# A helical minibinder against a Ruminococcus DUF3343 protein

A single tyrosine supplied the only aromatic ring at this binding site. It sat on a strand of the target, a DUF3343 domain-containing protein from Ruminococcus, in a surface that mixed arginines with hydrophobic side chains. Facing it were the first and third helices of a 76-residue minibinder.

The target sequence was: MCGIKQEKVKNMENNLIIFDSITPVMKSRDLLKNHRISSRIVRTPAKLRKKSCGYSLYVKNGFSDALKIIKDNNVRYIGTSAVDYI

The starting binder was: MSEQAREALAQANDLAEILVEESAEEDRDVIRRFFRDARRFIRENADDPRKIEAIDARVNAFARYMFAKVERARRQ

Modelled complex:
């Protein structure tokens, strides 16, 4: 069983979109590429999960636009976060 | 190296690491060989945006195929 609660971090801009499986991550990366937003598929960082499941999309620049595109295309995600380094 | 090529290389490295860890032992050699060849292609063609776009598409297609295989194994 995999799950992550959304972390409320107010001091830095979010840069990670967290998903429960790889299929929406791959779709989201393709969508963002078509809109010229760079992103990387990464394993969800361990500090955000205690289990080794889950995948995330790291978006260094254009996070707000990226999230809007994903929402507008009805791709489900389970959370967002801000990480200092990947 | 161009920023486009750097991003493609980083993605290939990330996907290779994930797939090697999650795939069945019998698939690991083909995964390693694919990504080795992809990384070489990216480095050799780093200044050609069309070739980098092409290899990035092939990397994503391969990854989709391999993740589908992993997913099927998990449902058993």
């Amino acid at each position: 069983m995999c799950g992550i609660k959304q972390e409320k971090v107010k001091n830095m801009e979010n840069n990670l979109i967290i998903f429960d499986s790889i299929t929406p991550v791959m779709k989201s990366r393709d969508l963002l590429k078509n809109h010229r937003i760079s992103s990387r598929i990464v394993r969800t960082p361990a500090k955000l999960r205690k289990k080794s499941c889950g995948y995330s999309l790291y978006v260094k620049n254009g996070f707000s636009d990226a999230l809007k595109i994903i929402k507008d295309n009805n791709v489900r995600y389970i959370g967002t976060s801000a990480v200092d380094y990947i | 190296m161009s920023e486009q090529a750097r991003e493609a290389l980083a993605q290939a490295n990330d996907l290779a690491e994930i797939l090697v860890e999650e795939s069945a032992e019998e698939d690991r050699d083909v995964i390693r060989r694919f990504f080795r060849d992809a990384r070489r292609f990216i480095r050799e063609n780093a200044d050609d945006p069309r070739k980098i776009e092409a290899i990035d598409a092939r990397v994503n297609a391969f990854a989709r195929y391999m993740f589908a295989k992993v997913e099927r194994a998990r449902r058993q």

Every structure and every effect on binding described here came from computation, with nothing measured. Each design was built from, and compared with, the best one so far, which I call the working design.

## The contact faces of helices 1 and 3

We began with Gln11Ile+Phe67Tyr. On helix 1, the binder's Gln11 lay against target Arg29 and Ile41, hydrogen bonding to the arginine and to the isoleucine's backbone. On helix 3, Phe67 rested on target Ile22.

Computed binding went down sharply, and the binder could no longer be placed reliably. An isoleucine side chain cannot make glutamine's hydrogen bonds, and tyrosine brought a hydroxyl to a hydrophobic contact, so either edit could have been responsible.

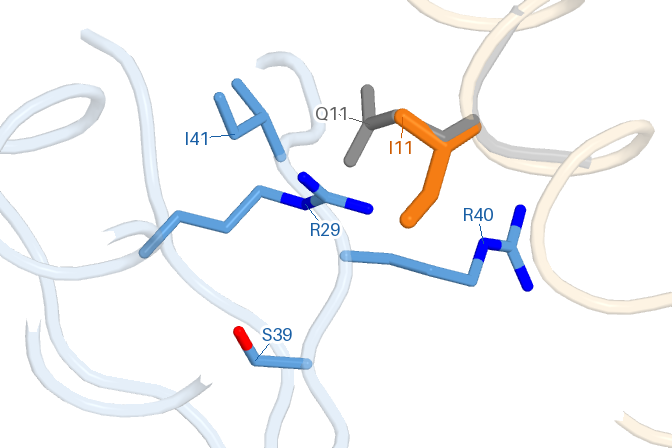
Gln11Ile is laid onto the earlier pose near target Arg29, Arg40 and Ile41, with the old side chain gray, the new one orange and target residues blue. In every panel, a dashed line is a polar contact in that particular model; the description keeps to bonds found in a majority of the models.

The next design, Phe67Trp, changed only the binder's ring that rested on target Ile22. The modelled interaction got weaker. Tryptophan still touched Ile22, while binder Ile18 gained contact with target Tyr55 and binder Glu71 hydrogen bonded to target Thr23. However, binder Asn60 came away from target Met26. Perhaps the larger ring shifted the way helix 3 sat, at a cost the added contacts could not repay.

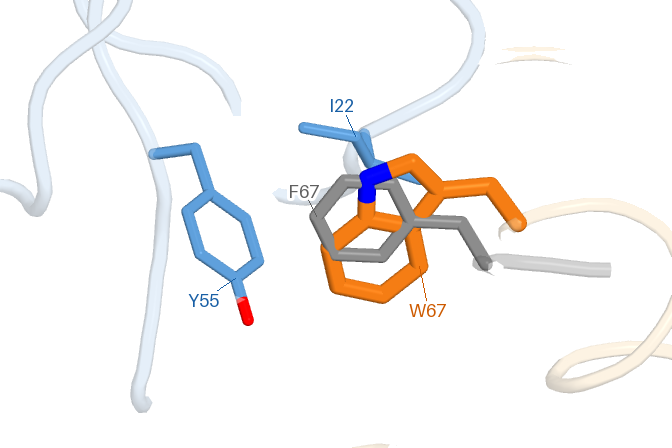
Phe67Trp is shown with target Ile22 and Tyr55.

In Glu21Lys+Arg74Tyr, one edit reversed the charge of a helix 1 glutamate that formed a salt bridge with target Arg43. The other replaced a helix 3 arginine that only grazed target Tyr55. The predicted effect was negative, and neither new residue held a consistent contact with the target. Placing lysine near an arginine was a plausible cause, although this pair could not separate the two edits.

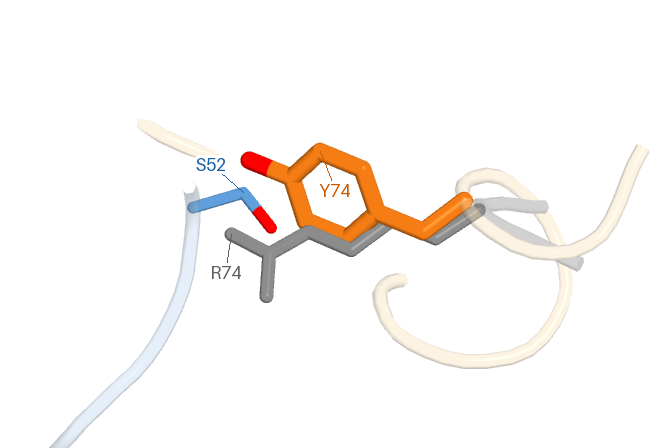
Arg74Tyr is shown near target Ser52, with the old binder laid onto the new pose.

Then came Asp14Tyr+Glu53Lys. The binder's Asp14, on helix 1, formed a salt bridge with target Arg40, and Glu53, on helix 3, just reached target Lys33. Computed binding went down.

The new tyrosine lay against target Arg40 and Val42. Binder Glu7 gained a salt bridge to Arg40, and binder Gln11 and Ile18 settled against target Arg40 and Tyr55, respectively, but binder Asn60 lost target Met26. Lys53 found no lasting partner. The cost may have come from the tyrosine's bulk or from putting a positive charge near target Lys33.

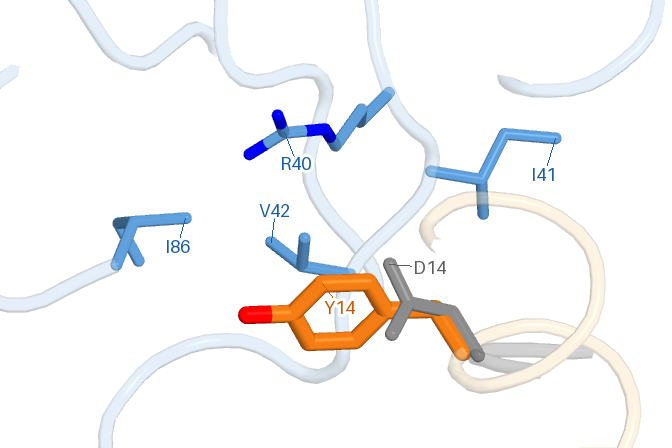
Asp14Tyr is shown with target Arg40, Ile41, Val42 and Ile86.

Glu7Gln+Arg64His also involved both helices. The binder's Glu7, early in helix 1, hydrogen bonded to Ser38 in a target loop. Its Arg64, on helix 3, lay along target Met26 and formed a salt bridge with target Asp30.

Here the modelled interaction got weaker. Histidine kept the Met26 contact without the salt bridge, Gln7 had no stable partner, and binder Asn60 lost its hold on Met26. Both edits removed a polar contact, and either loss might have mattered.

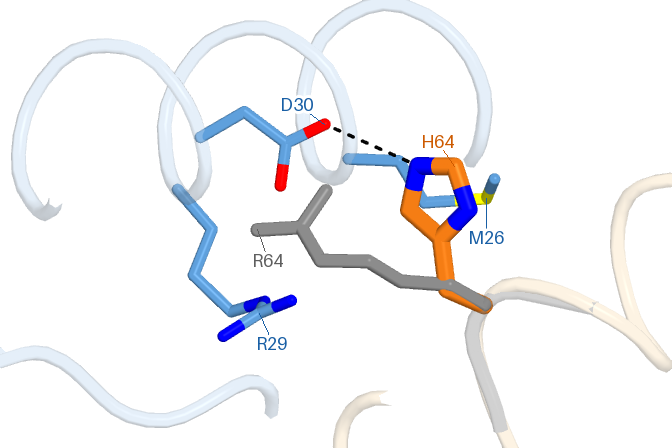
Arg64His is shown with target Met26, Arg29 and Asp30, with the old binder laid onto the new pose.

## Helix 1 against the target's strands

The starting binder was still the working design when Glu22Gln removed a charge near the end of helix 1. That glutamate formed a salt bridge with target Arg43, and it both touched and hydrogen bonded to target Tyr55.

Computed binding stayed about the same, and the edit was not kept. Glutamine gave up the salt bridge, preserved both interactions with Tyr55 and touched target Cys53, while binder Ile18 met Arg43. Apparently the charge was dispensable when the hydrogen bond survived and other contacts could compensate.

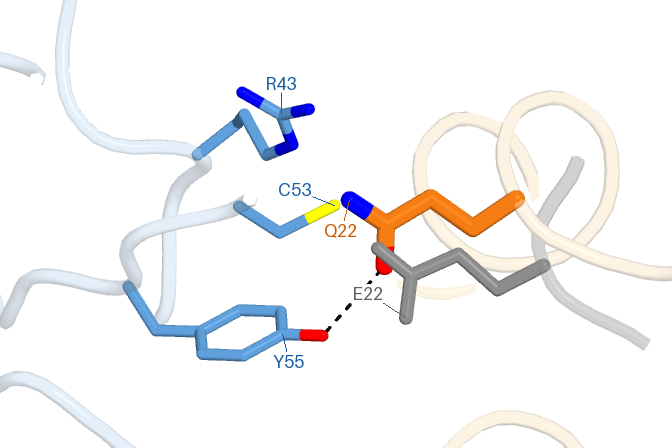
Glu22Gln is shown with target Arg43, Cys53 and Tyr55.

One helical turn earlier, Ile18Val trimmed a carbon from a binder side chain that lightly brushed target Val42, Arg43 and Tyr55. The predicted effect was negative. Valine actually sat against Arg43 and Tyr55, so the local contacts did not explain the result. Binder Asn60 lost target Met26, possibly because the binder shifted to accommodate the shorter residue.

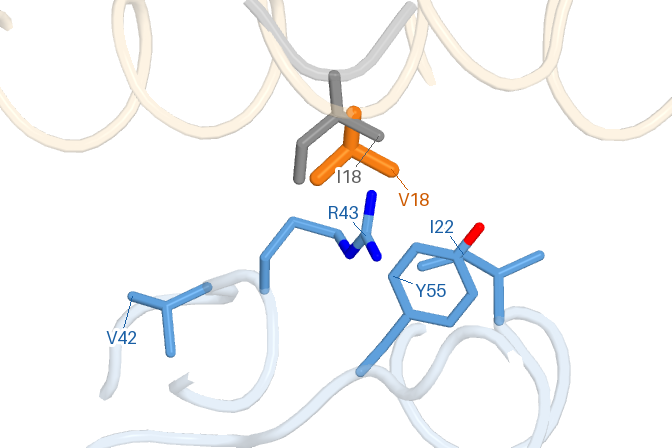
Ile18Val is shown with target Ile22, Val42, Arg43 and Tyr55.

Leu15Ile+Ile18Gln altered that same lightly touching isoleucine along with its helix 1 neighbour Leu15, which rested on target Ile41. The modelled interaction got much weaker, leaving no trustworthy arrangement to inspect. Isoleucine branches closer to the backbone than leucine, and glutamine is polar, so either or both may have spoiled the hydrophobic face of the helix.

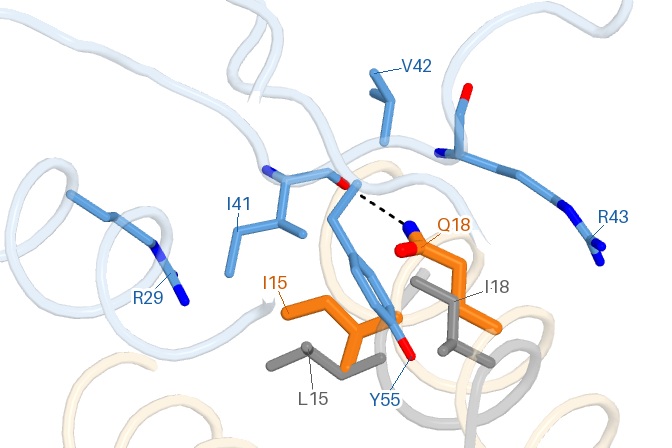
Leu15Ile+Ile18Gln is shown with target Arg29, Ile41, Val42, Arg43 and Tyr55.

## The patch around target Ile22

Back on helix 3, Phe67Arg exchanged the ring on target Ile22 for a long, positively charged side chain. Computed binding went down steeply, and the binder's position became uncertain. Arginine probably made a poor partner for a hydrophobic patch, particularly at a site already rich in positive charge.

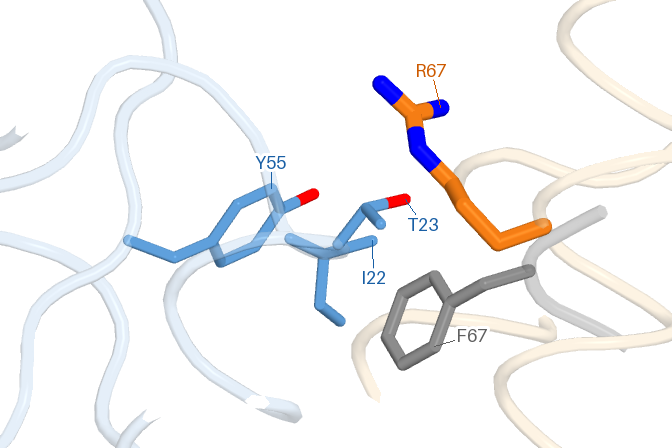
Phe67Arg is shown with target Ile22, Thr23 and Tyr55.

What about the opposite charge? Phe67Asp put a short acid in place of the same ring on target Ile22. The modelled interaction got weaker, though less drastically than with arginine, and again no dependable binding geometry emerged. Since both charges fared badly and tryptophan also lost ground, this position seemed to prefer a nonpolar side chain of about phenylalanine's size.

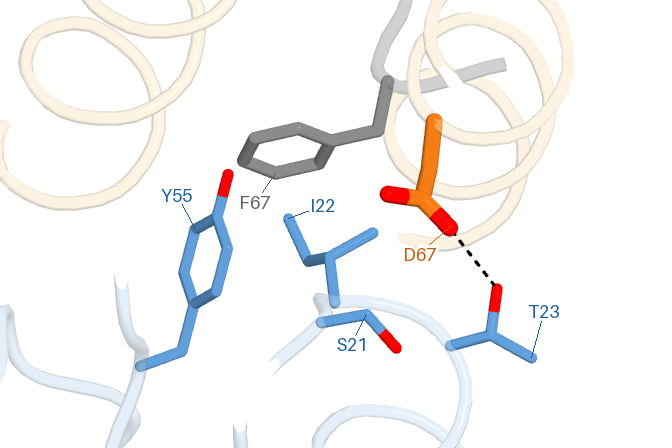
Phe67Asp is shown with target Ser21, Ile22, Thr23 and Tyr55.

## The arginines of the target

Glu21Arg changed just the helix 1 glutamate that paired with target Arg43. The predicted effect was probably negative, although this call was less certain. The new arginine sat close to Arg43, suggesting that repulsion had replaced attraction. Elsewhere, binder Ile18 gained contact with target Tyr55 and binder Asn60 hydrogen bonded to target Arg29, but the working design stayed as it was.

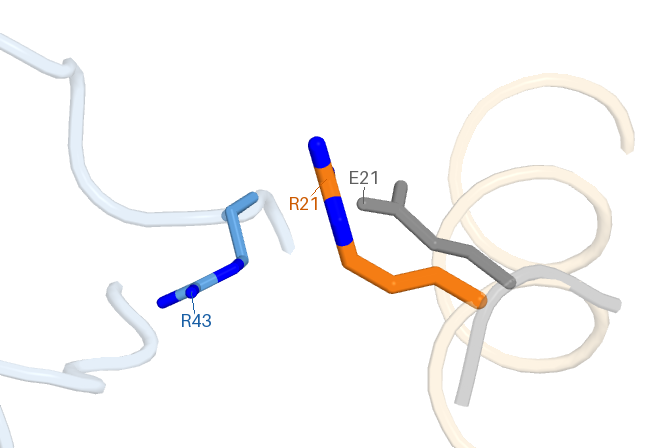
Glu21Arg is shown with target Arg43.

Asp14Ala+Arg74Ala cut two binder side chains back to methyl groups. Asp14 had the salt bridge to target Arg40, and Arg74 had its glancing contact with target Tyr55. Computed binding went up, and this became the working design.

Ala14 only skimmed target Ile41, and Ala74 made no persistent contact. Meanwhile, binder Gln11 settled against target Arg40 and binder Ile18 against target Tyr55. Those gains had also appeared with Asp14Tyr+Glu53Lys, so they could not be the whole explanation. Small, helix-favoring alanines may have let the binder seat more comfortably, but neither edit could be credited alone.

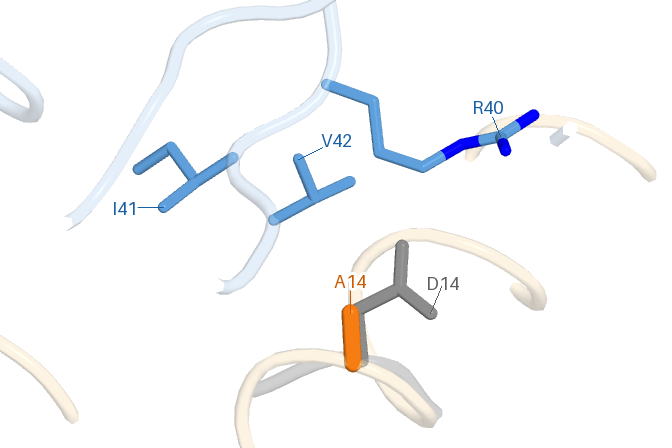
Asp14Ala is shown with target Arg40, Ile41 and Val42.

With both alanines in place, Glu22Asp shortened the binder's acid that paired with target Arg43 while touching and hydrogen bonding to target Tyr55. The modelled interaction got stronger, and the edit was carried forward. Aspartate kept the salt bridge and the hydrogen bond, though it no longer lay against the tyrosine. A shorter, less flexible side chain may have made the same polar contacts with less freedom to lose.

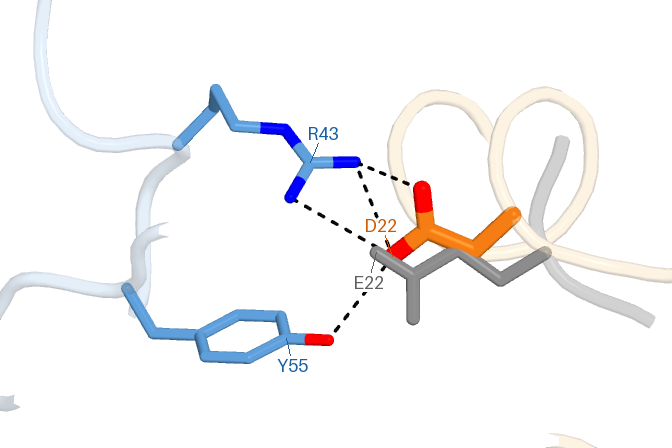
Glu22Asp is shown with target Arg43 and Tyr55.

Glu21Asp applied the same shortening next door, to the binder's other salt bridge with target Arg43. The predicted effect was roughly neutral, so the working design kept Glu21. Aspartate scarcely reached the arginine. This suggested that a close salt bridge mattered less at this position than avoiding a positive charge.

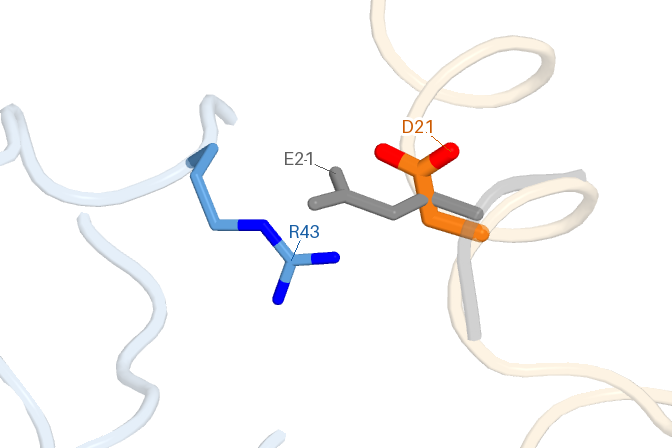
Glu21Asp is shown with target Arg43.

Asp22Ile put a branched hydrocarbon where the binder's aspartate held its salt bridge to target Arg43 and its hydrogen bond to target Tyr55. Computed binding went down by a large margin, and Asp22 stayed.

The isoleucine made only faint contact with Tyr55. Binder Leu15 also came off target Ile41, while binder Phe67 gained target Met26. Glutamate, glutamine and aspartate had all hydrogen bonded to Tyr55, so that polar link seemed to help hold helix 1 in place.

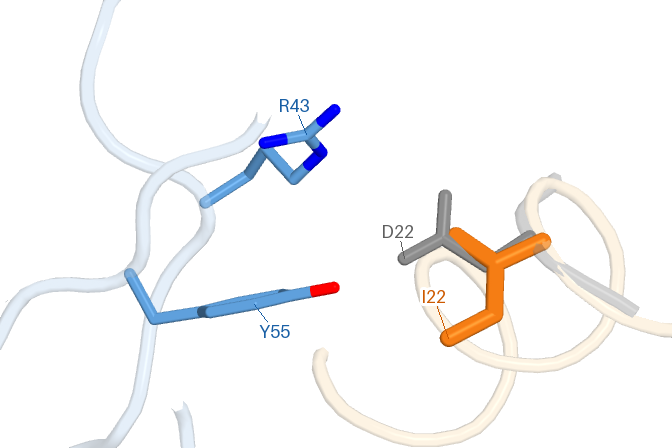
The binder's Asp22Ile is shown with target Arg43 and Tyr55.

Asn60Met changed a helix 3 residue that, in the working design, made only marginal contact with Met26, Arg29 and Asp30 on the target's helix. The predicted effect was positive, and the edit was kept. Methionine lay against Arg29. An arginine has a hydrocarbon stem beneath its charged tip, and a flexible, nonpolar side chain probably fitted along it better than the short asparagine had.

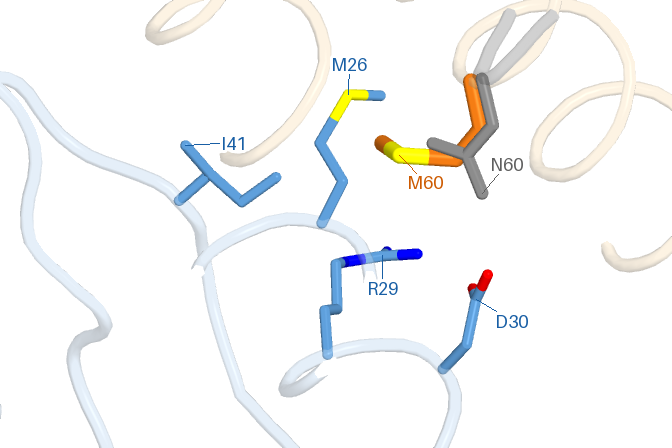
Asn60Met is shown with target Met26, Arg29, Asp30 and Ile41.

## The whole interface

The best design overall carried Asp14Ala+Glu22Asp+Asn60Met+Arg74Ala. Its modelled interaction was far stronger than that of the starting binder, and its interface was predicted with confidence.

Its sequence was: MSEQAREALAQANALAEILVEDSAEEDRDVIRRFFRDARRFIRENADDPRKIEAIDARVMAFARYMFAKVERAARQ

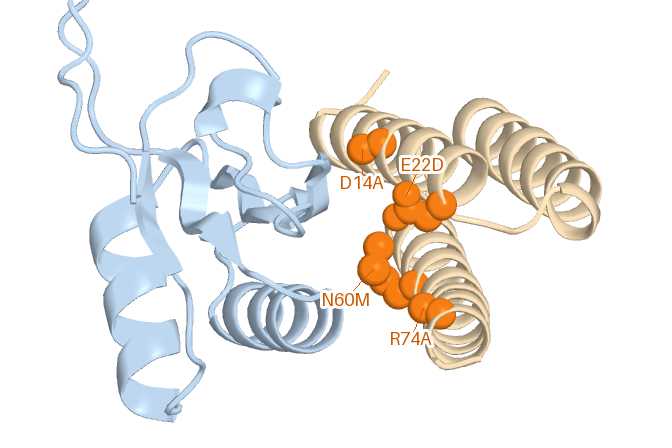
The whole final complex is shown with the target pale blue, the binder pale orange and the side chains that differ from the start as orange spheres.

So what did this target want from a binder? On helix 1, the predictions favored a hydrophobic middle flanked by polar residues. Binder Leu15 covered target Ile41, and binder Ile18 covered target Val42, Arg43 and Tyr55. On one side, binder Gln11 hydrogen bonded to target Arg29 and the Ile41 backbone, while binder Glu7 and Ala10 met target Arg40. On the other, binder Glu21 and Asp22 paired with target Arg43. Position 21 accepted either acid, and position 22 did best with a short acid that also hydrogen bonded to target Tyr55.

On helix 3, the predictions favored Phe67 against target Ile22 and Tyr55, and Met60 against target Arg29. Around them, binder Arg64 lay on target Met26, binder Glu53 paired with target Lys33, and binder Asp56 paired with both Arg29 and Lys33. Alanines at binder positions 14 and 74 were favored as a pair.

The predictions argued against a charge or a larger ring at binder position 67, isoleucine at 22, the smaller valine at 18 and probably a positive charge at 21. Edits to the binder's Gln11 and Leu15 also called for caution, although their large computed losses came only in combination with other edits.